# A minibinder against the nickel chaperone HypA

The target was HypA from Actinomycetes, a nickel metallochaperone involved in hydrogenase maturation.

Target sequence: MHEIGYCAGVLEAVERRAAGRPVARIGVLVGALHRISPAAFEQSFQLVADGGVASGARTEVAIAPVRASCTACPAAFESTEASPACPDCHSTQVATQGGDELVLQWVEYTEAQDGAAAREHAGPVPVAVREDH

Starting binder, 79 residues: SEEEAFEMFKKMLKKHARKMMKFFGRLEDLEEYFDELSGDELFEIFEDLEEDISEEDKEFFKNLFKDGSFKRIMRRFSQ

Predicted complex (target, then binder):
Amino acid sequence: MHEIGYCAGVLEAVERRAAGRPVARIGVLVGALHRISPAAFEQSFQLVADGGVASGARTEVAIAPVRASCTACPAAFESTEASPACPDCHSTQVATQGGDELVLQWVEYTEAQDGAAAREHAGPVPVAVREDH
Amino acid sequence: SEEEAFEMFKKMLKKHARKMMKFFGRLEDLEEYFDELSGDELFEIFEDLEEDISEEDKEFFKNLFKDGSFKRIMRRFSQ
């Protein structure tokens, strides 16, 4: 159910960027800590987007992992957990970064003004600030 | 009508995206109890969030929670 709020935030950013242009697809980067299923995101996104410029749009959701560095040994690794143990030395003294992203990466418009499909890279446009879950 | 409530709910989601993200985050923590939450309890959770909204929009959410419309809308998302 928390995907509904994320979909609303992403939709708001999509509509602002589109400025009335019909949208066919969007690319979204979602941090692993948000626990979002790409399929559930698309289903909810299509429900909230229905009737607007992004009606029926497909979503491409990329999951960004937590980046972790052990402080007890030189290991660096990726995780889906906020407080992972080191896979090499099993220490819990691990510094973590990322995994909380919610970013509209690109928008692909349905209308091709020159007869070609148009994809506009939005850049890292932050969607509404995350809440602790 | 239910469809009118759903259309207004979608408008309010976009207008208040930050508050709604926090609200749904709180509800995810309570997911096992969701069916047992009353409309008054849902509004209390919503009001406990710090984002201010207009009295008119607050009244919309209050009615949405108390008349059962919110739970009917959530069933559309739970497919």

The starting site comprised the target's N-terminal stretch and helix (M1 to E15) and a second helix carrying S44, L47 and V48. Nothing was tested at the bench, so all structures and binding outcomes here came from computation.

In each round, a script mutated the template, meaning the best design so far. Mutated residues always belong to the binder, and the residues they touch to the target.

## The N-terminal helix and its neighbour

Round 1 changed K to R at position 14, E to D at 28 and D to S at 67. K14 had rested on L11 and formed a salt bridge with E15, E28 had touched H2 and hydrogen-bonded to the M1 backbone, and D67 had no steady contact. Predicted binding was weaker, so the template stayed. R14 kept the salt bridge, while D28 bonded to H2 instead of M1, perhaps because aspartate has less reach.

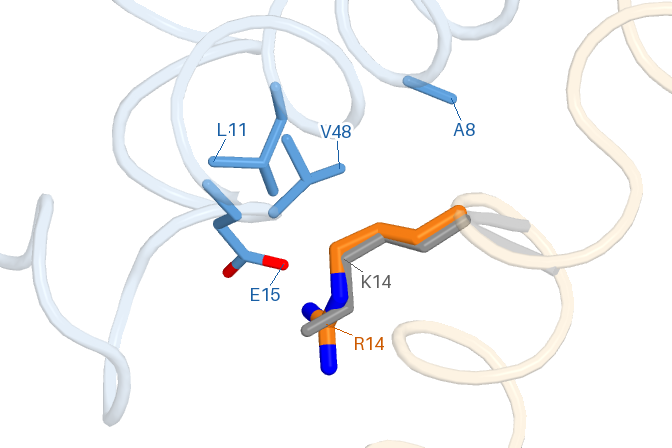
K to R at 14 near target L11 and E15, with the old side chain gray, the new one orange and target residues blue. Here and below, any dashes link polar atoms that lie close in one sampled model; the description keeps to bonds found in a majority of the models.

Round 2 tried L to V at position 13, K to R at 14 and F to I at 77. L13 had touched I4 and A8, K14 had met L11 and E15, and F77 had covered I4, S44, L47 and V48. Computed binding went down sharply. The binder shifted: V13 left A8 for V48, R14 traded E15 for V48 and the D50 backbone, and I77 kept only I4 and L47. The smaller side chains at 13 and 77 probably filled this hydrophobic patch less well.

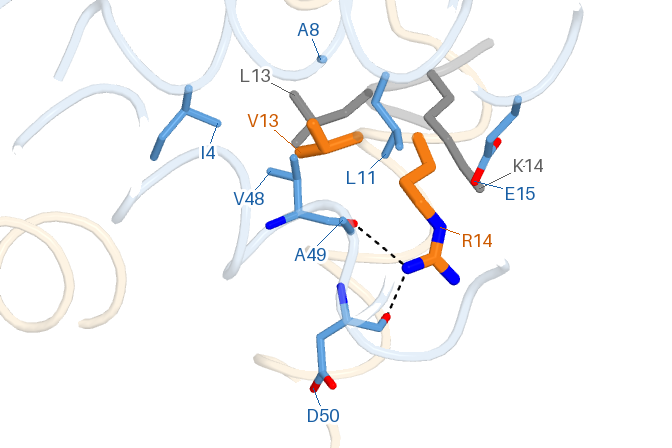
L to V at 13 and K to R at 14, with target I4, A8, E15 and V48.

Round 3 introduced K to R at position 10, A to R at 17 and F to H at 24. K10 had contacted V48 and the D50 backbone, A17 had sat against A8, and F24 against M1 and I4. Predicted binding was far weaker, and the binder could not be placed reliably. Arginine may have been too large for a spot where two alanines met.

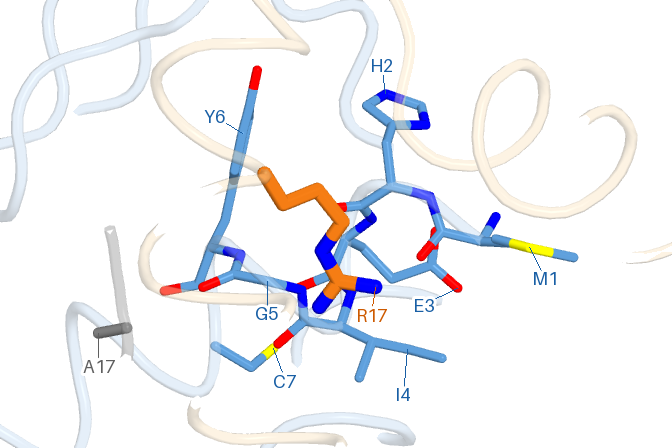
A to R at 17, overlaid on the template's pose near target I4, G5 and Y6.

Round 4 paired K to F at position 14, beside L11 and E15, with F to T at 77, over I4, S44, L47 and V48. Computed binding dropped steeply, leaving no dependable pose. Small, polar threonine was probably a poor substitute for the ring at 77.

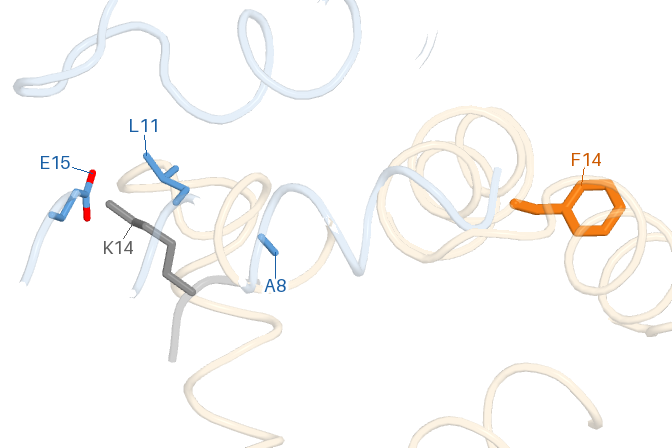
K to F at 14, overlaid on the template's pose beside target A8, L11 and E15.

## The surface around G5 and A8

Round 5 changed K to M at position 14 and M to Q at 21. K14 had engaged L11 and E15, and M21 had lain on G5, Y6 and L102. Predicted binding was stronger, and this design became the template.

M14 gave up the salt bridge but settled across A8, L11 and E12. Q21 stayed on G5 and hydrogen-bonded to the backbone of A128, in the target's C-terminal tail. Binder K22 now touched A128, binder R26 paired with target E131, and binder K10 bonded to the L47 backbone. Nonpolar packing and the new hold on the tail could both have helped, but neither mutation was tried alone.

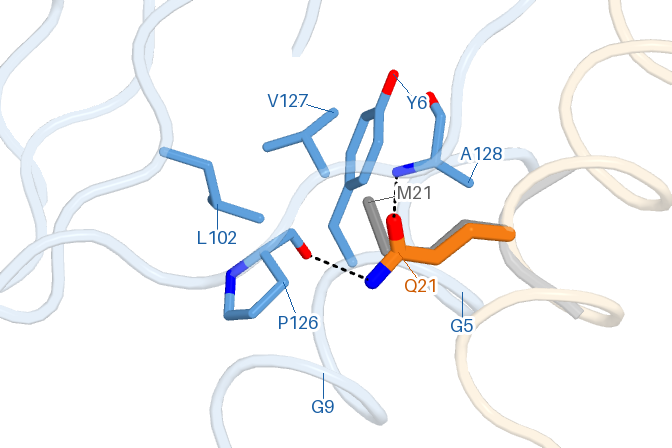
M to Q at 21, with target G5, Y6, L102 and A128.

Round 6 made Q to N at position 21 and G to T at 25. Q21 had held G5 and A128, while G25 had only brushed H2 and R130. Computed binding went down. N21 merely grazed G5 and Y6, and T25 found no steady partner. Binder K22, R26 and D29 lost their tail contacts with A128, E131 and R130, respectively. Asparagine, one carbon shorter, may have been unable to reach the tail's backbone.

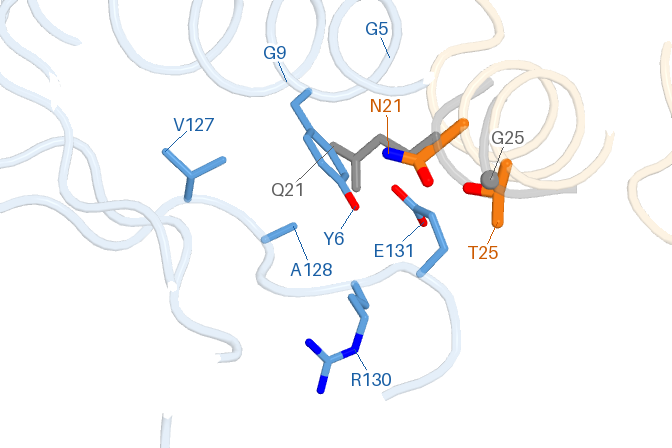
Q to N at 21 and G to T at 25, with target G5, A128 and R130.

Round 7 combined L to Y at position 13, M to K at 14 and R to N at 26. In this template L13 touched I4, A8 and V48, M14 spanned A8, L11 and E12, and R26 paired with E131. Predicted binding was much weaker, with no trustworthy placement. Lysine at 14 had been compatible with the starting pose, so crowding by tyrosine seemed the likelier cause.

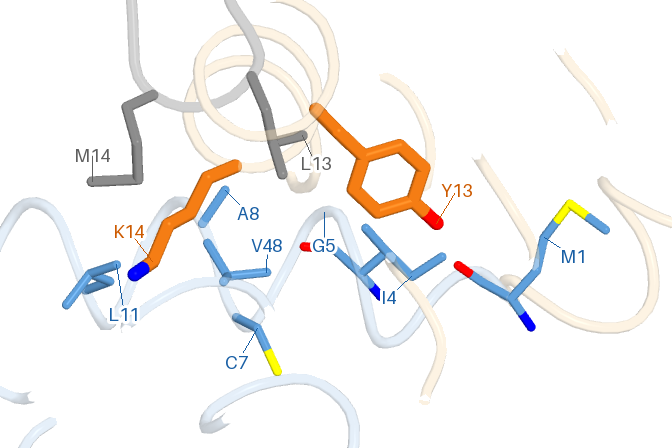
L to Y at 13 and M to K at 14, overlaid on the template's pose near target I4, A8 and L11.

Round 8 tried A to R at position 17, facing A8, and F to I at 77, which covered its four-residue patch and made a backbone hydrogen bond to Q43. Computed binding fell a long way, and the pose became uncertain. Both mutations had appeared in earlier large losses, so either could have been responsible.

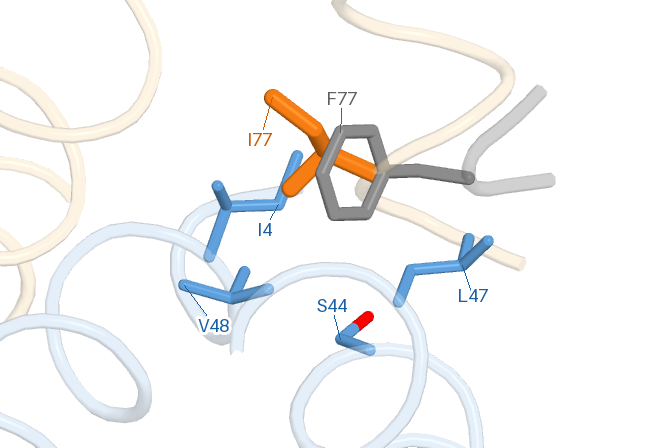
F to I at 77, overlaid on the template's pose against target I4, S44, L47 and V48.

## The helical face and the C-terminal tail

Round 9 changed L to V at position 13, R to E at 18 and R to K at 26. L13 had touched I4, A8 and V48, R18 had skimmed P126 and A128, and R26 had bridged to E131. Predicted binding was far weaker. V13 only grazed A8, neither E18 nor K26 made steady contact, and binder K22 left A128. The grip appeared to loosen on helix and tail together.

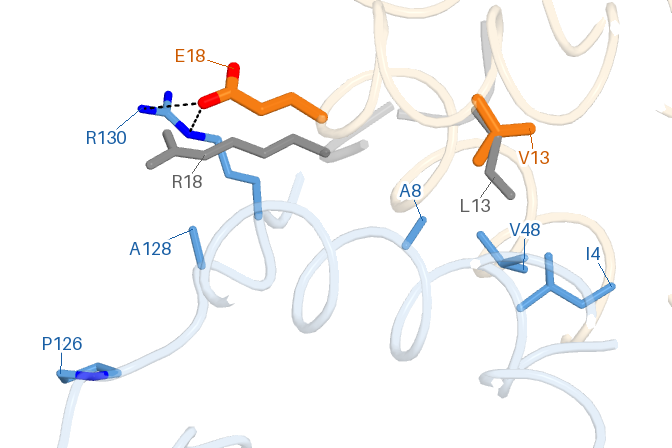
L to V at 13 and R to E at 18, with target I4, A8, V48 and A128.

Round 10 brought M to N at position 14, R to K at 26 and E to H at 28. M14 had covered A8, L11 and E12, R26 had paired with E131, and E28 had hydrogen-bonded to M1 and H2. Computed binding went down. N14 made only glancing contacts, K26 lost the salt bridge, and H28 touched H2 without either hydrogen bond. Binder L13 also slipped off V48. Several small losses probably added up.

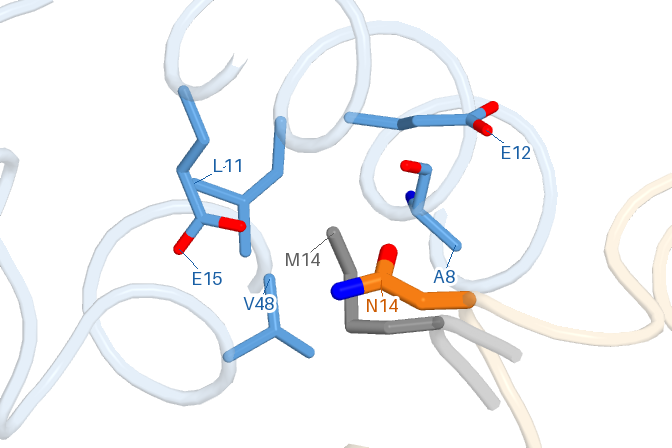
M to N at 14, with target A8, L11, E12 and E15.

Round 11 made Q to F at position 21, which had held G5 and A128, and G to R at 25, which had lightly touched H2 and R130. Predicted binding came out weaker. F21 lay on G5, Y6 and V129, and R25 hydrogen-bonded to Y6. These gains apparently did not repay the loss of the A128 hydrogen bond and of the contacts from binder K22 to A128, R26 to E131 and E28 to M1.

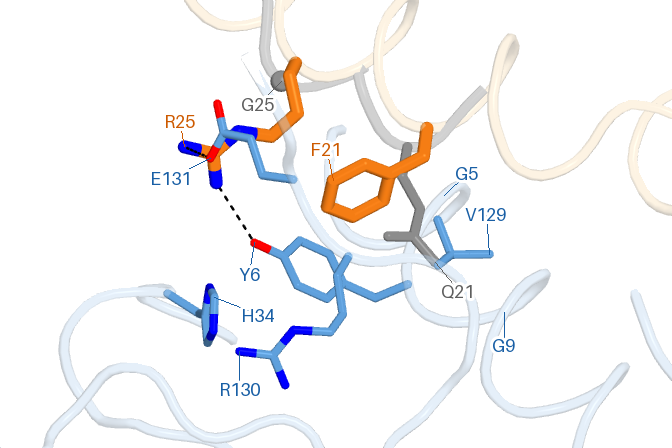
Q to F at 21 and G to R at 25, with target G5, Y6 and V129.

## The patch around M1, I4 and V48

Round 12 paired K to E at position 10 with F to Y at 24. K10 had touched V48 and bonded to the backbones of L47 and D50, and F24 had rested on M1 and I4. Computed binding plunged, and no reliable pose emerged. Glutamate may have been repelled by target D50, or the added hydroxyl may have suited its nonpolar surroundings poorly.

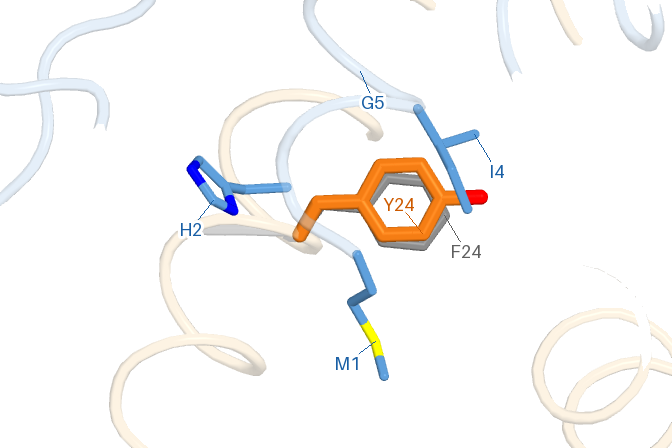
F to Y at 24, overlaid on the template's pose near target M1 and I4.

Round 13 introduced L to R at position 13, E to P at 28 and S to Q at 78. L13 had sat among I4, A8 and V48, E28 had bonded to M1 and H2, and S78 had brushed Q43. Predicted binding was much weaker, and the binder's position was unresolved. Burying a charge is costly, and proline could have disturbed the binder's helix.

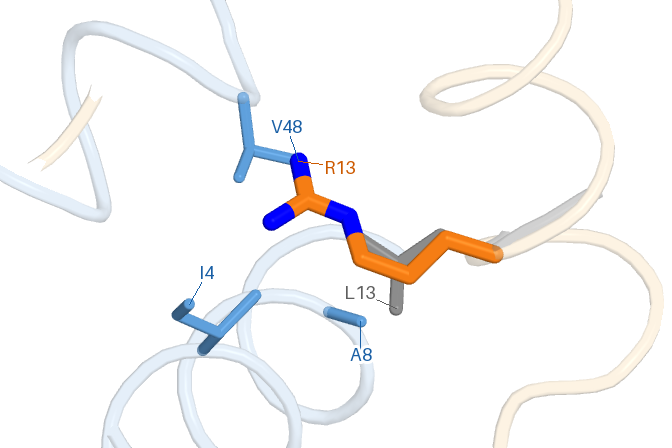
L to R at 13, overlaid on the template's pose among target I4, A8 and V48.

Round 14 changed L to R at position 27, E to A at 28 and F to N at 77. L27 and E28 had both met M1, and F77 had covered I4 and the second helix. Computed binding went far down, without a credible pose. Replacing two hydrophobic contacts with polar groups probably undermined the patch.

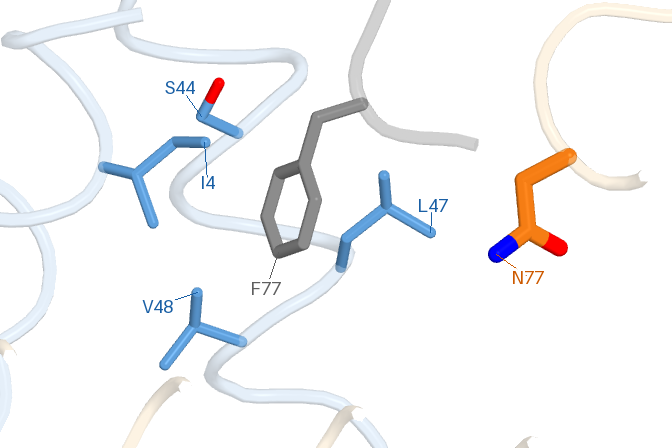
F to N at 77, overlaid on the template's pose against target I4, S44, L47 and V48.

Round 15 tried A to V at position 17, against A8, and M to F at 74, against I4. Predicted binding was far weaker, and the complex could not be modelled with confidence. Both replacements were nonpolar but bulkier, which suggested that at least one spot had little spare room.

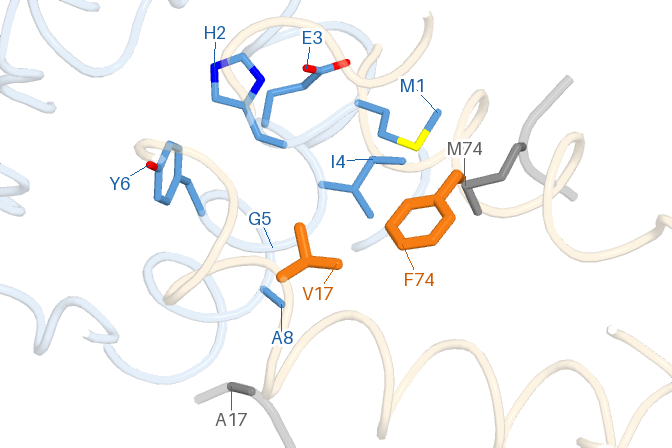
A to V at 17 and M to F at 74, overlaid on the template's pose near target I4, G5 and A8.

Round 16 combined L to K at position 13, among I4, A8 and V48, with F to Y at 24, on M1 and I4. Computed binding fell heavily, with no settled placement. Both mutations put polar groups beside I4, where they probably lacked partners.

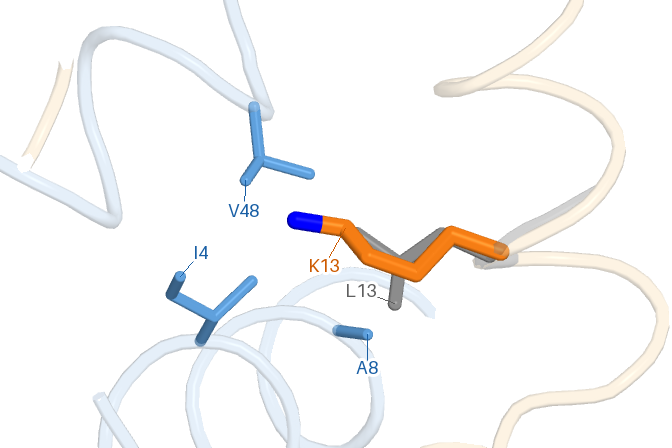
L to K at 13, overlaid on the template's pose among target I4, A8 and V48.

## The flanks of the N-terminal helix

Round 17 made M to R at position 14, G to K at 25 and F to I at 77. M14 had spanned A8, L11 and E12, G25 had skimmed H2 and R130, and F77 had covered I4, S44, L47 and V48. Predicted binding was much weaker, and the pose was unreliable. The result fitted a need for the ring at 77 without isolating it.

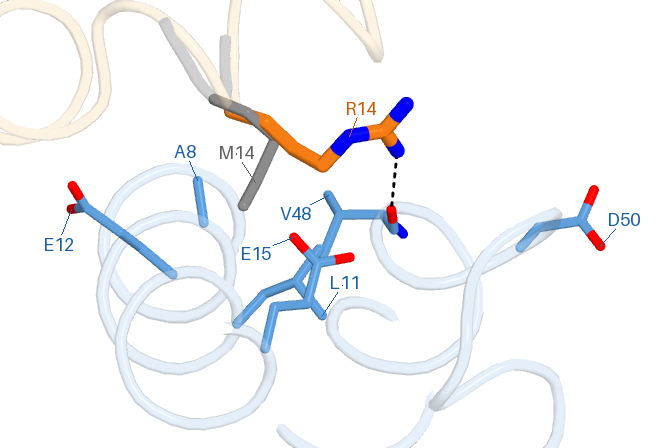
M to R at 14, with target A8, L11, E12 and E15.

Round 18 changed F to L at position 6, M to R at 14 and Q to M at 21. F6 had grazed L47, M14 had lain on A8, L11 and E12, and Q21 had held G5 and A128. Computed binding went down sharply. L6 lost contact, R14 touched L11 and bonded to the V48 backbone, and M21 met G5 and V127 without a hydrogen bond. Binder K10 gained a salt bridge to target D50, but binder E28, D29 and F77 each lost a contact. Giving up both round 5 residues probably contributed.

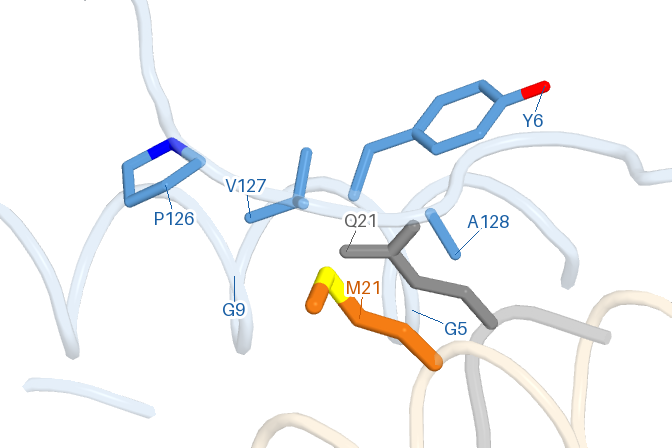
Q to M at 21, with target G5, V127 and A128.

Round 19 introduced K to I at position 10, R to Y at 18 and K to Y at 22. K10 had touched V48 and bonded to the L47 and D50 backbones, R18 had skimmed P126 and A128, and K22 had rested on A128. Predicted binding was stronger, and the template took all three mutations.

I10 kept V48 without the hydrogen bonds. Y18 lay against V127 and A128 and bonded to the V129 backbone, while Y22 covered A128, V129 and R130. The rings probably gave the largely nonpolar tail a broader surface to rest on, though the three contributions could not be separated.

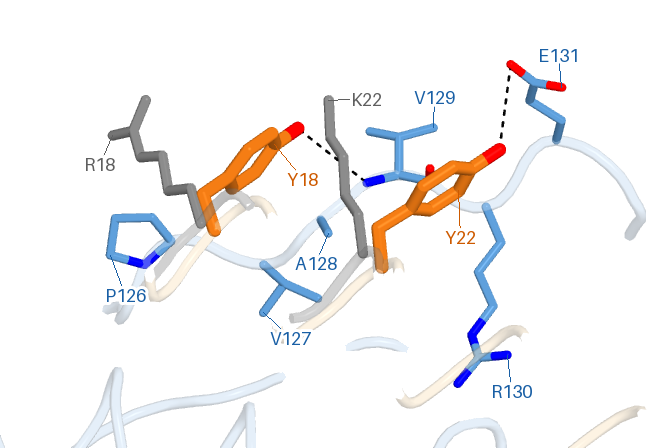
R to Y at 18 and K to Y at 22, with target V127, A128, V129 and R130.

## The whole interface

The round 19 design was the best overall, with stronger predicted binding than the start and a confidently modelled interface. It carried I10, M14, Y18, Q21 and Y22.

Final binder: SEEEAFEMFIKMLMKHAYKMQYFFGRLEDLEEYFDELSGDELFEIFEDLEEDISEEDKEFFKNLFKDGSFKRIMRRFSQ

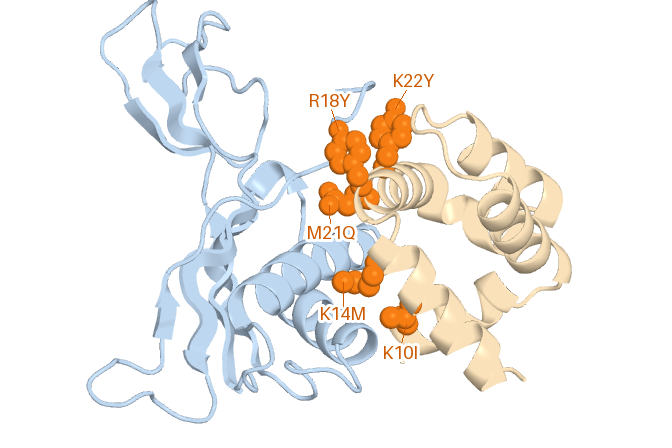
The final complex, with the target pale blue, the binder pale orange and the side chains that differ from the start as orange spheres.

The predictions favored a closely fitted hydrophobic centre: binder L13, F24, M74 and F77 around target I4, binder L27 and F34 on M1, and a small alanine at 17 against A8. Around it, they favored nonpolar I10 on V48, flexible M14 along the N-terminal helix, and E28 hydrogen-bonding to M1 and H2.

At the tail, they favored aromatic tyrosines at 18 and 22 and a glutamine at 21 long enough to bond to the P126 and A128 backbones. Glycine at 25 bonded to R130 through its own backbone. One possible liability remained in binder E50, close to the like-charged target E131.

The predictions argued against charged or polar replacements in the centre, added bulk at 17, and smaller side chains at 13 or 77. Because mutations always came in groups, these preferences were inferences from combined effects.